# Editing a minibinder against 8-oxo-dGTP diphosphatase

The target is 8-oxo-dGTP diphosphatase from Paenibacillus.

Target sequence: MSIITDAKGNVFESFHVVAESALETMTLESPLTHALTVVRQGDKVLLLFNKWRRNWELPGGLIEQGETARDCIMRELQEETNQSAANVVFKGLMKFDLQPSFHGPQWTEYGALFAGELMDWREFEANDEAEQVMLWCRESDIGPIAEIERKLIEFA

Starting binder sequence: MKIRVYRISRKDFKRVLRRFLEMGAKIEKVSDNVYVLELGGLLYVAILKSKGSDNYVELTIIEN

The predicted pose of the binder on its target:
Amino acid sequence: MSIITDAKGNVFESFHVVAESALETMTLESPLTHALTVVRQGDKVLLLFNKWRRNWELPGGLIEQGETARDCIMRELQEETNQSAANVVFKGLMKFDLQPSFHGPQWTEYGALFAGELMDWREFEANDEAEQVMLWCRESDIGPIAEIERKLIEFA
Amino acid sequence: MKIRVYRISRKDFKRVLRRFLEMGAKIEKVSDNVYVLELGGLLYVAILKSKGSDNYVELTIIEN
Repeated sequence: MSIITDAKGNVFESFHVVAESALETMTLESPLTHALTVVRQGDKVLLLFNKWRRNWELPGGLIEQGETARDCIMRELQEETNQSAANVVFKGLMKFDLQPSFHGPQWTEYGALFAGELMDWREFEANDEAEQVMLWCRESDIGPIAEIERKLIEFA
Repeated sequence: MKIRVYRISRKDFKRVLRRFLEMGAKIEKVSDNVYVLELGGLLYVAILKSKGSDNYVELTIIEN
């Protein structure tokens, strides 16, 4: 039984708690493609508004050749939000069954989920990906945020 | 036939191209600004665009 299926038919299939050290050696039946992070200040969650997709998103992105999932999230956090996080902890692997999108045809992939604590706030400047950032109080309605990303916050 | 259109950054498009090449996609550069890609029964048409100082890609996905 899947965790959630969004309106587009994308499935957050399962969540797997494993040791971070296992990521380097384990064999997965589908590729580990990306990393996401939930960065908090108290009860608030750091989000970015993607200027092309027009959605609020968790910081993260595709793992580049030669970097670990942790390297990826630290790079993406800086690039997308100009923020840093302390006490960054690997929470586990997210398994997704995705409908065709800009990423590719229908396929299954894994993502790595991290959580951390916001360090001192830095002035945000719009960049190639994000036009703004916010510290989101989960009770407030901010408009478009993907159902799956909203759900992922519960696992971090 | 389903048609979906996305806007993505040039950075994301470079990553998409890399993944498609790794998966054995057929890729054809049609012109300086237009790529056609085929993978998994899908046809992608990527148009490289600029708006002011912003560079992005309009990616159309055609599924039959």

All structures and binding outcomes described here are computed, and none has been measured.

## Trial 1: S50K and Y56F

The binder receives S50K in strand 4 and Y56F in strand 5, and predicted affinity is much higher than at the start. Position 50 makes no lasting target contact with either side chain. Position 56 sheds its hydroxyl but keeps an aromatic ring against target W52. The pose shifts, with binder K11 gaining a salt bridge to target E80 and binder S9 settling against target W52. This reseating may explain the gain, but neither edit can be credited alone. Both enter the running best.

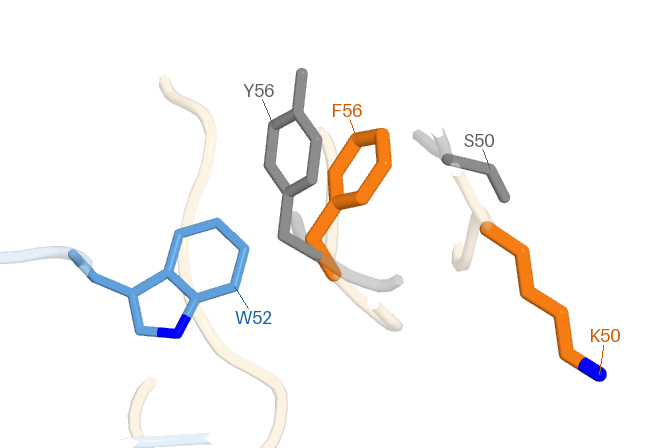
Y56F and S50K are shown with target W52, with old side chains in gray, new ones in orange and target residues in blue. Only one of the repeated predictions is pictured each time, with dashes for its possible hydrogen bonds; the text goes by what most predictions agree on, which may be fewer bonds.

## Trial 2: E22A

With E22A in helix 1, the modelled interface improves. Glutamate lies against target P31 and W107, whereas alanine touches only W107. A methyl group probably suits this largely nonpolar patch better than a carboxylate, which is costly to shield from water. The edit is carried forward.

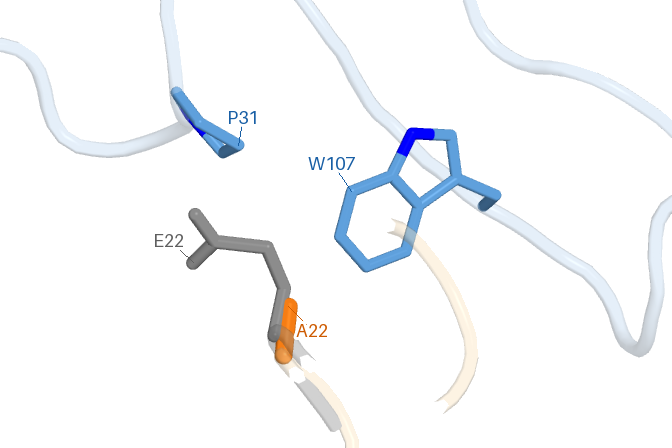
E22A is shown with target P31 and W107.

## Trial 3: R19L

R19L, also in helix 1, lowers predicted affinity sharply. Leucine rests against target H103 and W107 just as arginine does, but elsewhere binder D12 loses its hydrogen bond to target H103. Arginine's length and flat, charged tip may suit these aromatic rings in a way that a branched hydrocarbon cannot. The running best keeps R19.

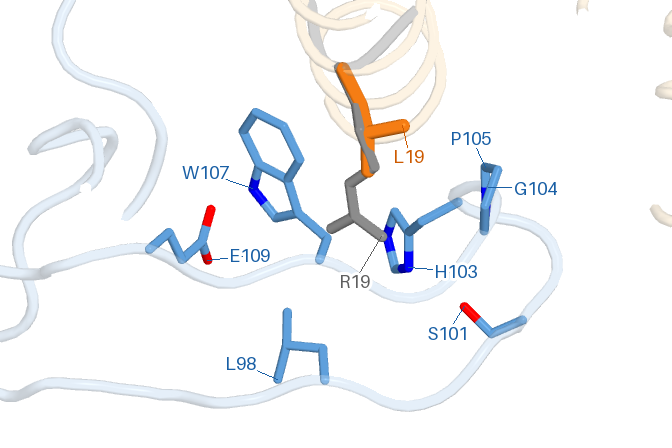
R19L is shown among target residues including H103, W107 and E109.

## Trial 4: V16L

The helix 1 edit V16L is far inferior by the score. Valine touches target F102 and H103, while leucine, despite its extra carbon, retains only H103. New hydrogen bonds between binder N55 and target D128 do not make up the difference. The site seems to need valine's compact shape, and V16 stays.

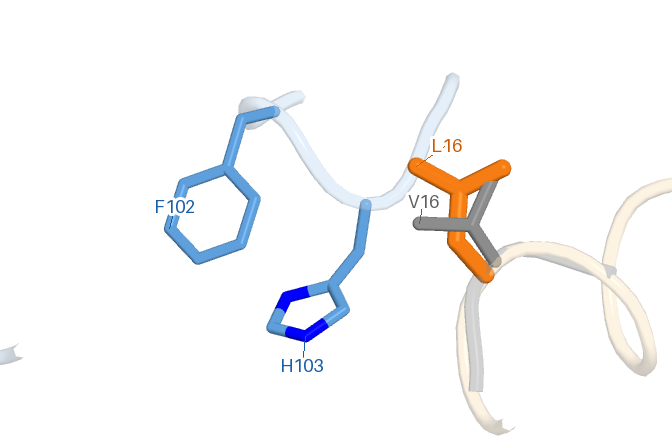
V16L is shown with target F102 and H103.

## Trial 5: R19Q and M23V

When R19Q and M23V are made together in helix 1, predicted affinity decreases steeply. Both positions still meet target W107, but glutamine trades target H103 for P105, and the shorter valine gives up methionine's contact with P105. Binder K11 also loses its salt bridge to target E80. Trial 3 makes the missing arginine a plausible cause, although valine may contribute. Neither edit is kept.

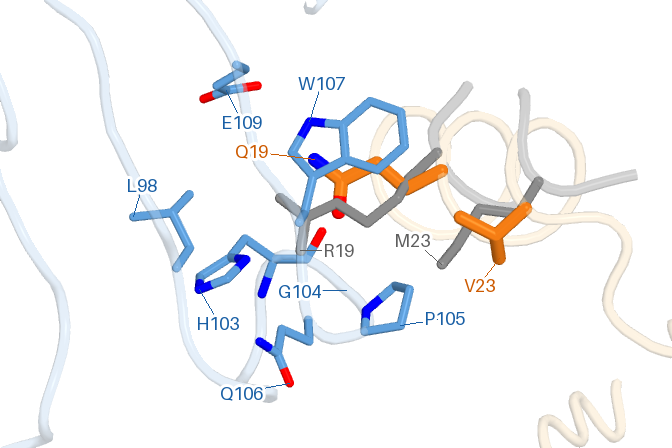
R19Q and M23V are shown with target residues including H103, P105 and W107.

## Trial 6: M23L

M23L in helix 1 leaves predicted affinity about the same. Leucine covers target P105 and W107 as methionine does, suggesting that either hydrophobic side chain can fill the space beside these rings. With no clear gain, the running best retains M23.

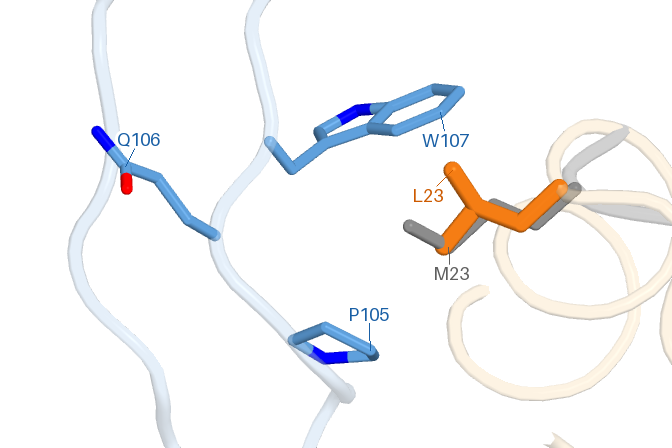
M23L is shown with target P105, Q106 and W107.

## Trial 7: L59Y

With L59Y in strand 5, the modelled interface deteriorates greatly. Tyrosine preserves leucine's contact with target F102 and adds a hydrogen bond to its backbone. However, the pose moves, breaking the salt bridge from binder K11 to target E80 and the hydrogen bond from binder D12 to target H103. Accommodating the larger ring apparently costs more than the new bond returns, and L59 is retained.

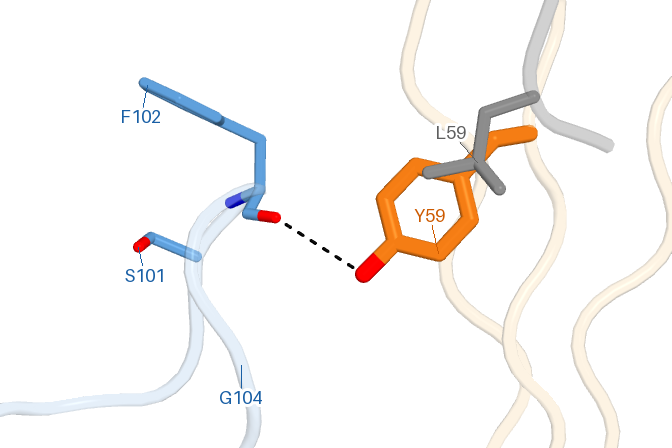
L59Y is shown with target S101, F102 and G104.

## Trial 8: R15I

R15I in helix 1 increases predicted affinity. Arginine lies against target L62 and H103, but also brings its positive charge close to target R53. Isoleucine keeps the same packing partners without that charge. Relief of repulsion and a better nonpolar match to target L62 are both reasonable explanations. R15I joins S50K, Y56F and E22A in the running best.

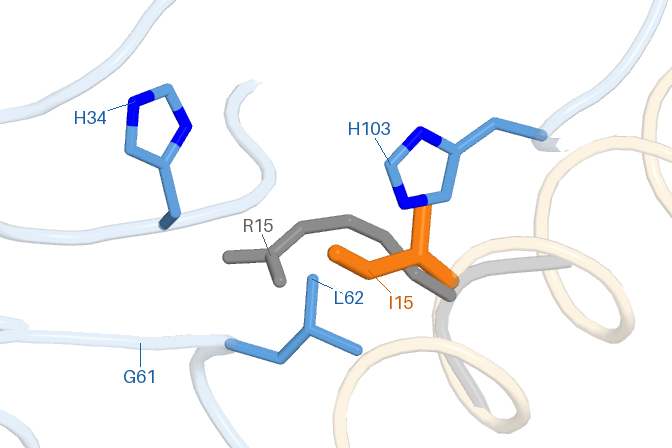
R15I is shown with target H34, G61, L62 and H103.

## Trial 9: S9G

After S9G, in the loop before helix 1, predicted affinity is essentially unchanged. Serine leans on target W52 and hydrogen-bonds to target E129, while glycine only grazes them. The backbone of binder K11 gains a hydrogen bond to target E129, which may offset the loss. The edit is not adopted.

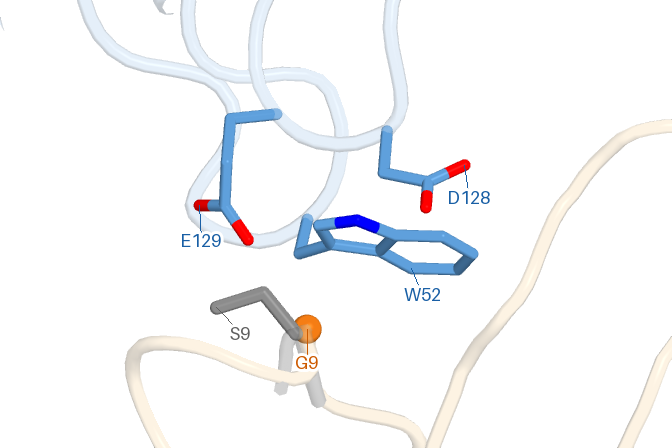
S9G is shown with target W52, D128 and E129.

## Trial 10: R18Y and M23L

Combining R18Y and M23L in helix 1 gives a design about level with the running best by the score. Binder R18 touches target L62, hydrogen-bonds to the backbone of target I63 and forms a salt bridge with target E64. Tyrosine exchanges all this for packing against target T33 and W107, while leucine preserves methionine's contacts. The exchange appears roughly even, and neither edit is carried forward.

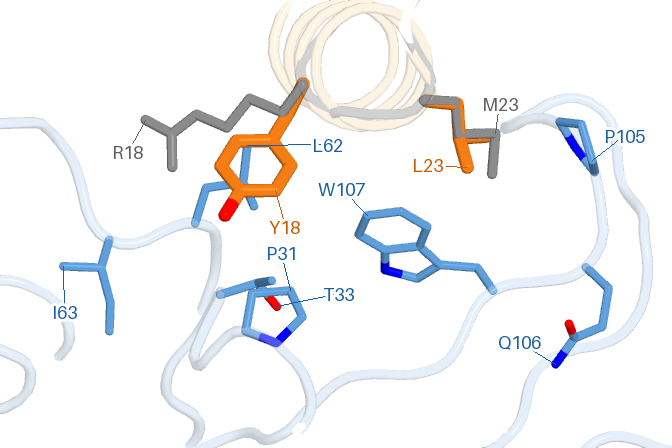
R18Y and M23L are shown with target residues including T33, L62, I63, P105 and W107.

## Trial 11: R18Y

R18Y alone makes little difference to predicted affinity. The side chain again leaves target L62, I63 and E64 for T33 and W107. This helix position seems able to use either neighboring patch, one through mainly polar interactions and the other through ring packing. R18 remains in the running best.

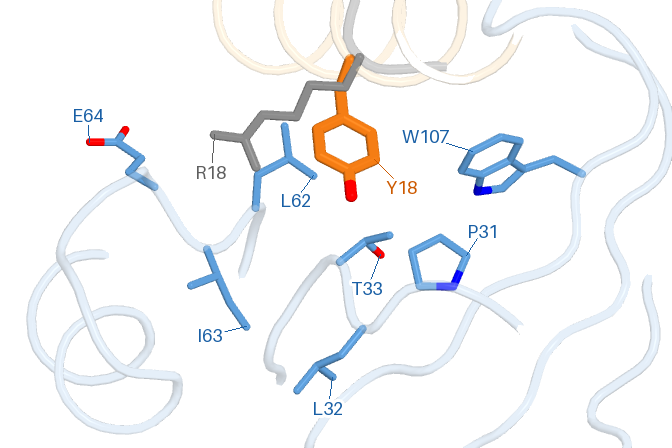
R18Y is shown with target residues including T33, L62, E64 and W107.

## Trial 12: M23L

M23L, now made alone on a helix carrying I15, again leaves predicted affinity steady. Contacts with target P105 and W107 persist, and a new hydrogen bond from binder Y44 to the backbone of target S101 brings no evident benefit. Together with trial 11, this suggests that trial 10 combines two neutral edits rather than a gain and a loss that cancel. M23 stays.

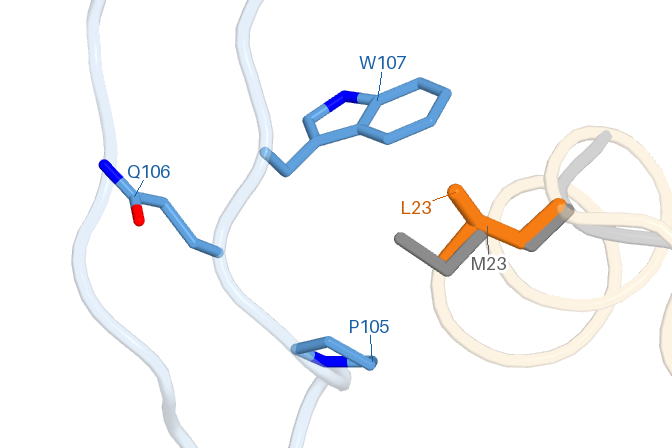
M23L is shown beside target P105, Q106 and W107.

## Trial 13: I8Y and K11M

Pairing I8Y in strand 1 with K11M in helix 1 gives much lower predicted affinity. In the running best, binder I8 sits against target F102, and binder K11 forms salt bridges with target E76, E79 and E80. The variant cannot be placed reliably on the target, so its contacts are unknown. Removing the charge that faces the acidic cluster could be responsible, as could crowding target F102 with tyrosine. Both edits are discarded.

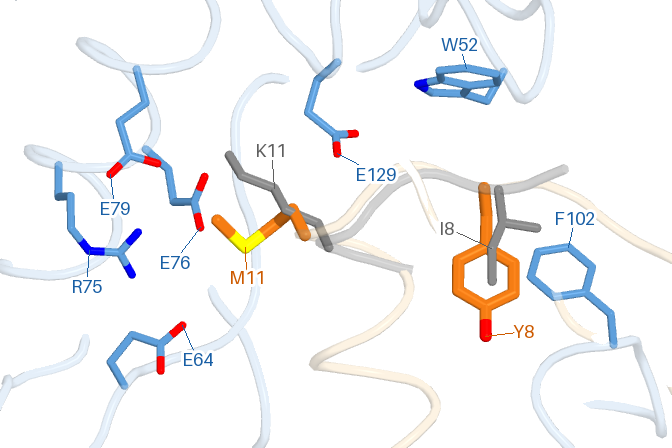
K11M and I8Y are shown with the variant laid onto the earlier design's pose, near target residues including E76, E79, F102 and E129.

## Trial 14: N33K

The loop edit N33K has no appreciable effect on predicted affinity. Neither asparagine nor lysine contacts the target consistently, so the added charge appears to have no partner. The running best is unchanged.

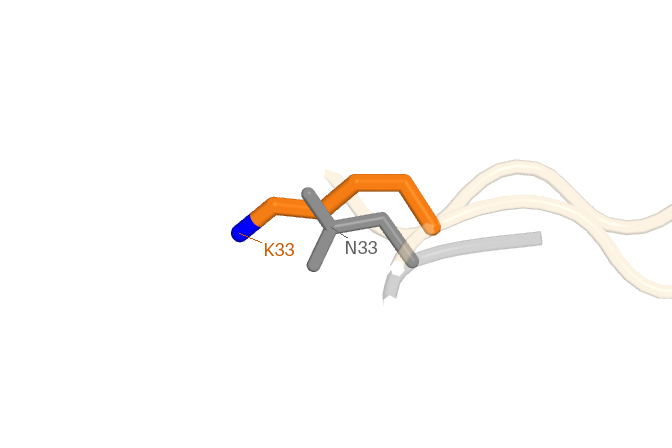
N33K is shown with no target residue close enough to draw.

## Trial 15: L17R

With L17R in helix 1, the modelled interface is about as good as before. Although neighboring binder residues meet the target, position 17 makes no persistent contact with either side chain. That probably explains why so large a chemical change matters so little. The edit is set aside.

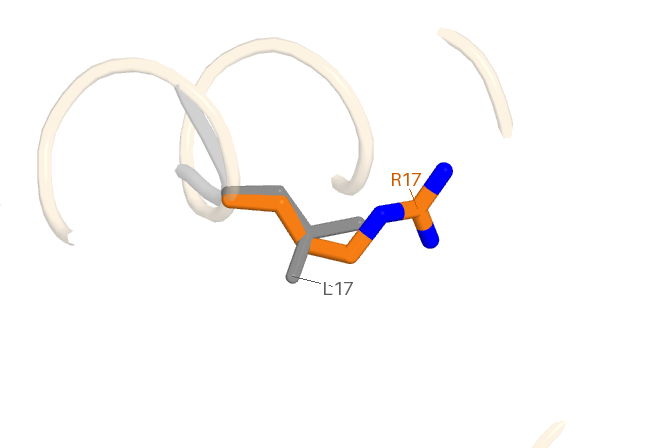
L17R is shown without target residues, as none lies near enough.

## Trial 16: I15H

I15H in helix 1 is inferior to the running best by the score. Histidine touches target L62 and H103, as isoleucine does, so the contacts alone do not explain the decline. Its polar ring may be a poorer match for target L62, consistent with isoleucine also outperforming arginine here. I15 is kept.

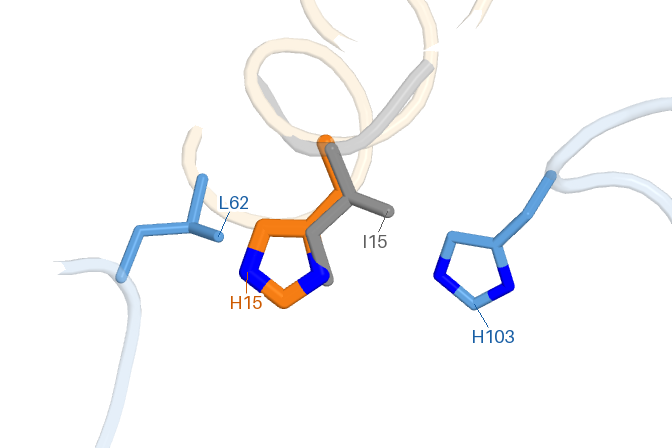
I15H is shown with target L62 and H103.

## Trial 17: S9R and R19I

With S9R in the loop and R19I in helix 1, predicted affinity decreases greatly. The new arginine forms salt bridges with target E76, E79, D128 and E129, but the pose shifts and binder K11 loses its bridges to target E76 and E80. Isoleucine at position 19 keeps target W107 and loses H103. Binder R9 may compete with K11 for the acidic patch, although losing R19 could be enough, given trials 3 and 5. Neither edit is retained.

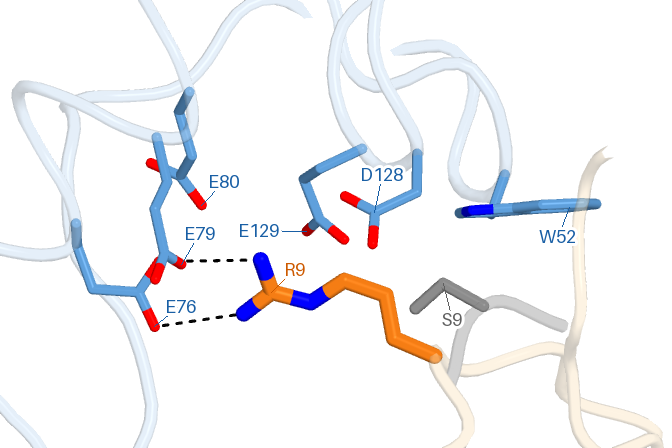
S9R is shown with target W52, E76, E79, E80, D128 and E129.

## Trial 18: S9N

S9N leaves predicted affinity roughly where it is. Asparagine reproduces serine's contact with target W52 and its hydrogen bond to target E129. Alongside the glycine result, this suggests that the loop position tolerates several small, uncharged residues. The running best keeps S9.

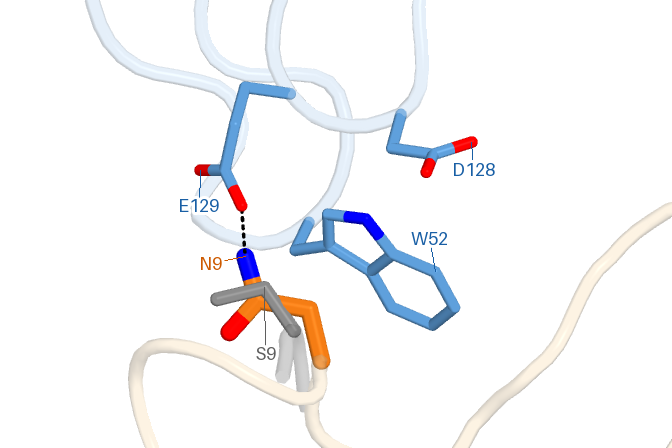
S9N is shown with target W52, D128 and E129.

## Trial 19: D12I and I15Q

When helix 1 takes D12I and I15Q, the modelled interface deteriorates severely. Isoleucine at position 12 still touches target F102 but cannot supply aspartate's salt bridge to target R53 or its hydrogen bond to target H103. Glutamine at position 15 keeps target L62, loses H103 and hydrogen-bonds to E64, and the pose shifts. Either the loss of aspartate's polar bonds or the added polarity at position 15 could be harmful, and the trial does not separate them. Both edits are dropped.

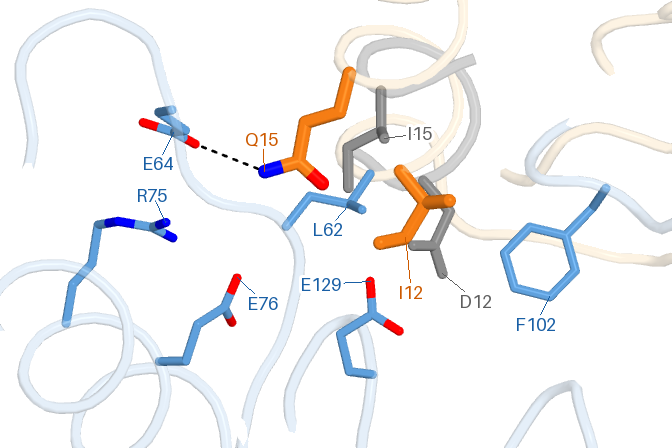
I15Q and D12I are shown with the old binder laid onto the new pose, near target residues including L62, E64 and F102.

## The final design

The best design overall is that of trial 8, carrying R15I, E22A, S50K and Y56F. Its predicted affinity is much higher than that of the starting binder, and its interface is modelled with confidence.

Final binder sequence: MKIRVYRISRKDFKIVLRRFLAMGAKIEKVSDNVYVLELGGLLYVAILKKKGSDNFVELTIIEN

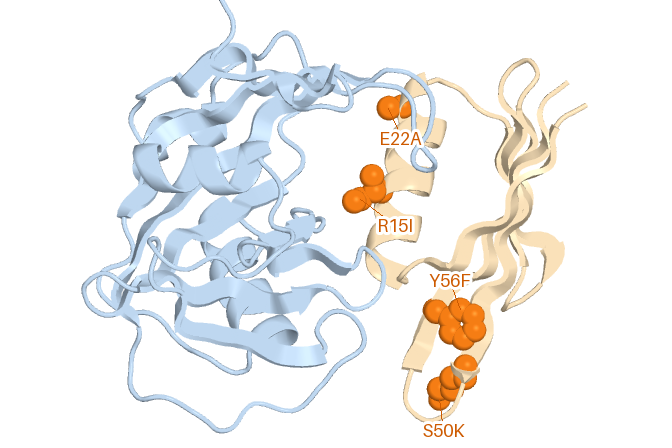
The whole final complex is shown with the target in pale blue, the binder in pale orange and side chains that differ from the start as orange spheres.

## What this target wants from a binder

The predictions favor a helix that places charge precisely. Binder K11 faces the acidic cluster of target E76, E79 and E80, while binder D12 pairs with target R53 and H103. Both look worth preserving, though each is replaced only alongside another edit. Binder R19 lies against target H103 and W107, and every variant lacking it has much lower predicted affinity.

Between these charges, the predictions favor nonpolar side chains of suitable size: isoleucine at binder position 15 against target L62 and H103, valine at 16 against target H103, alanine at 22 against target W107, and methionine or leucine at 23 against target P105 and W107. From the strands, binder Y6, I8, Y44, L59 and I61 gather around target F102, and binder F56 meets target W52. Binder position 9 accepts small neutral residues, 18 accepts arginine or tyrosine, and 17 and 33 tolerate a positive charge.

The predictions argue against polar or positive side chains at binder position 15, extra bulk at 16 or 59, and replacement of R19. They also caution against pursuing new hydrogen bonds or salt bridges that come with a shift in pose and the loss of existing bonds from binder K11 or D12.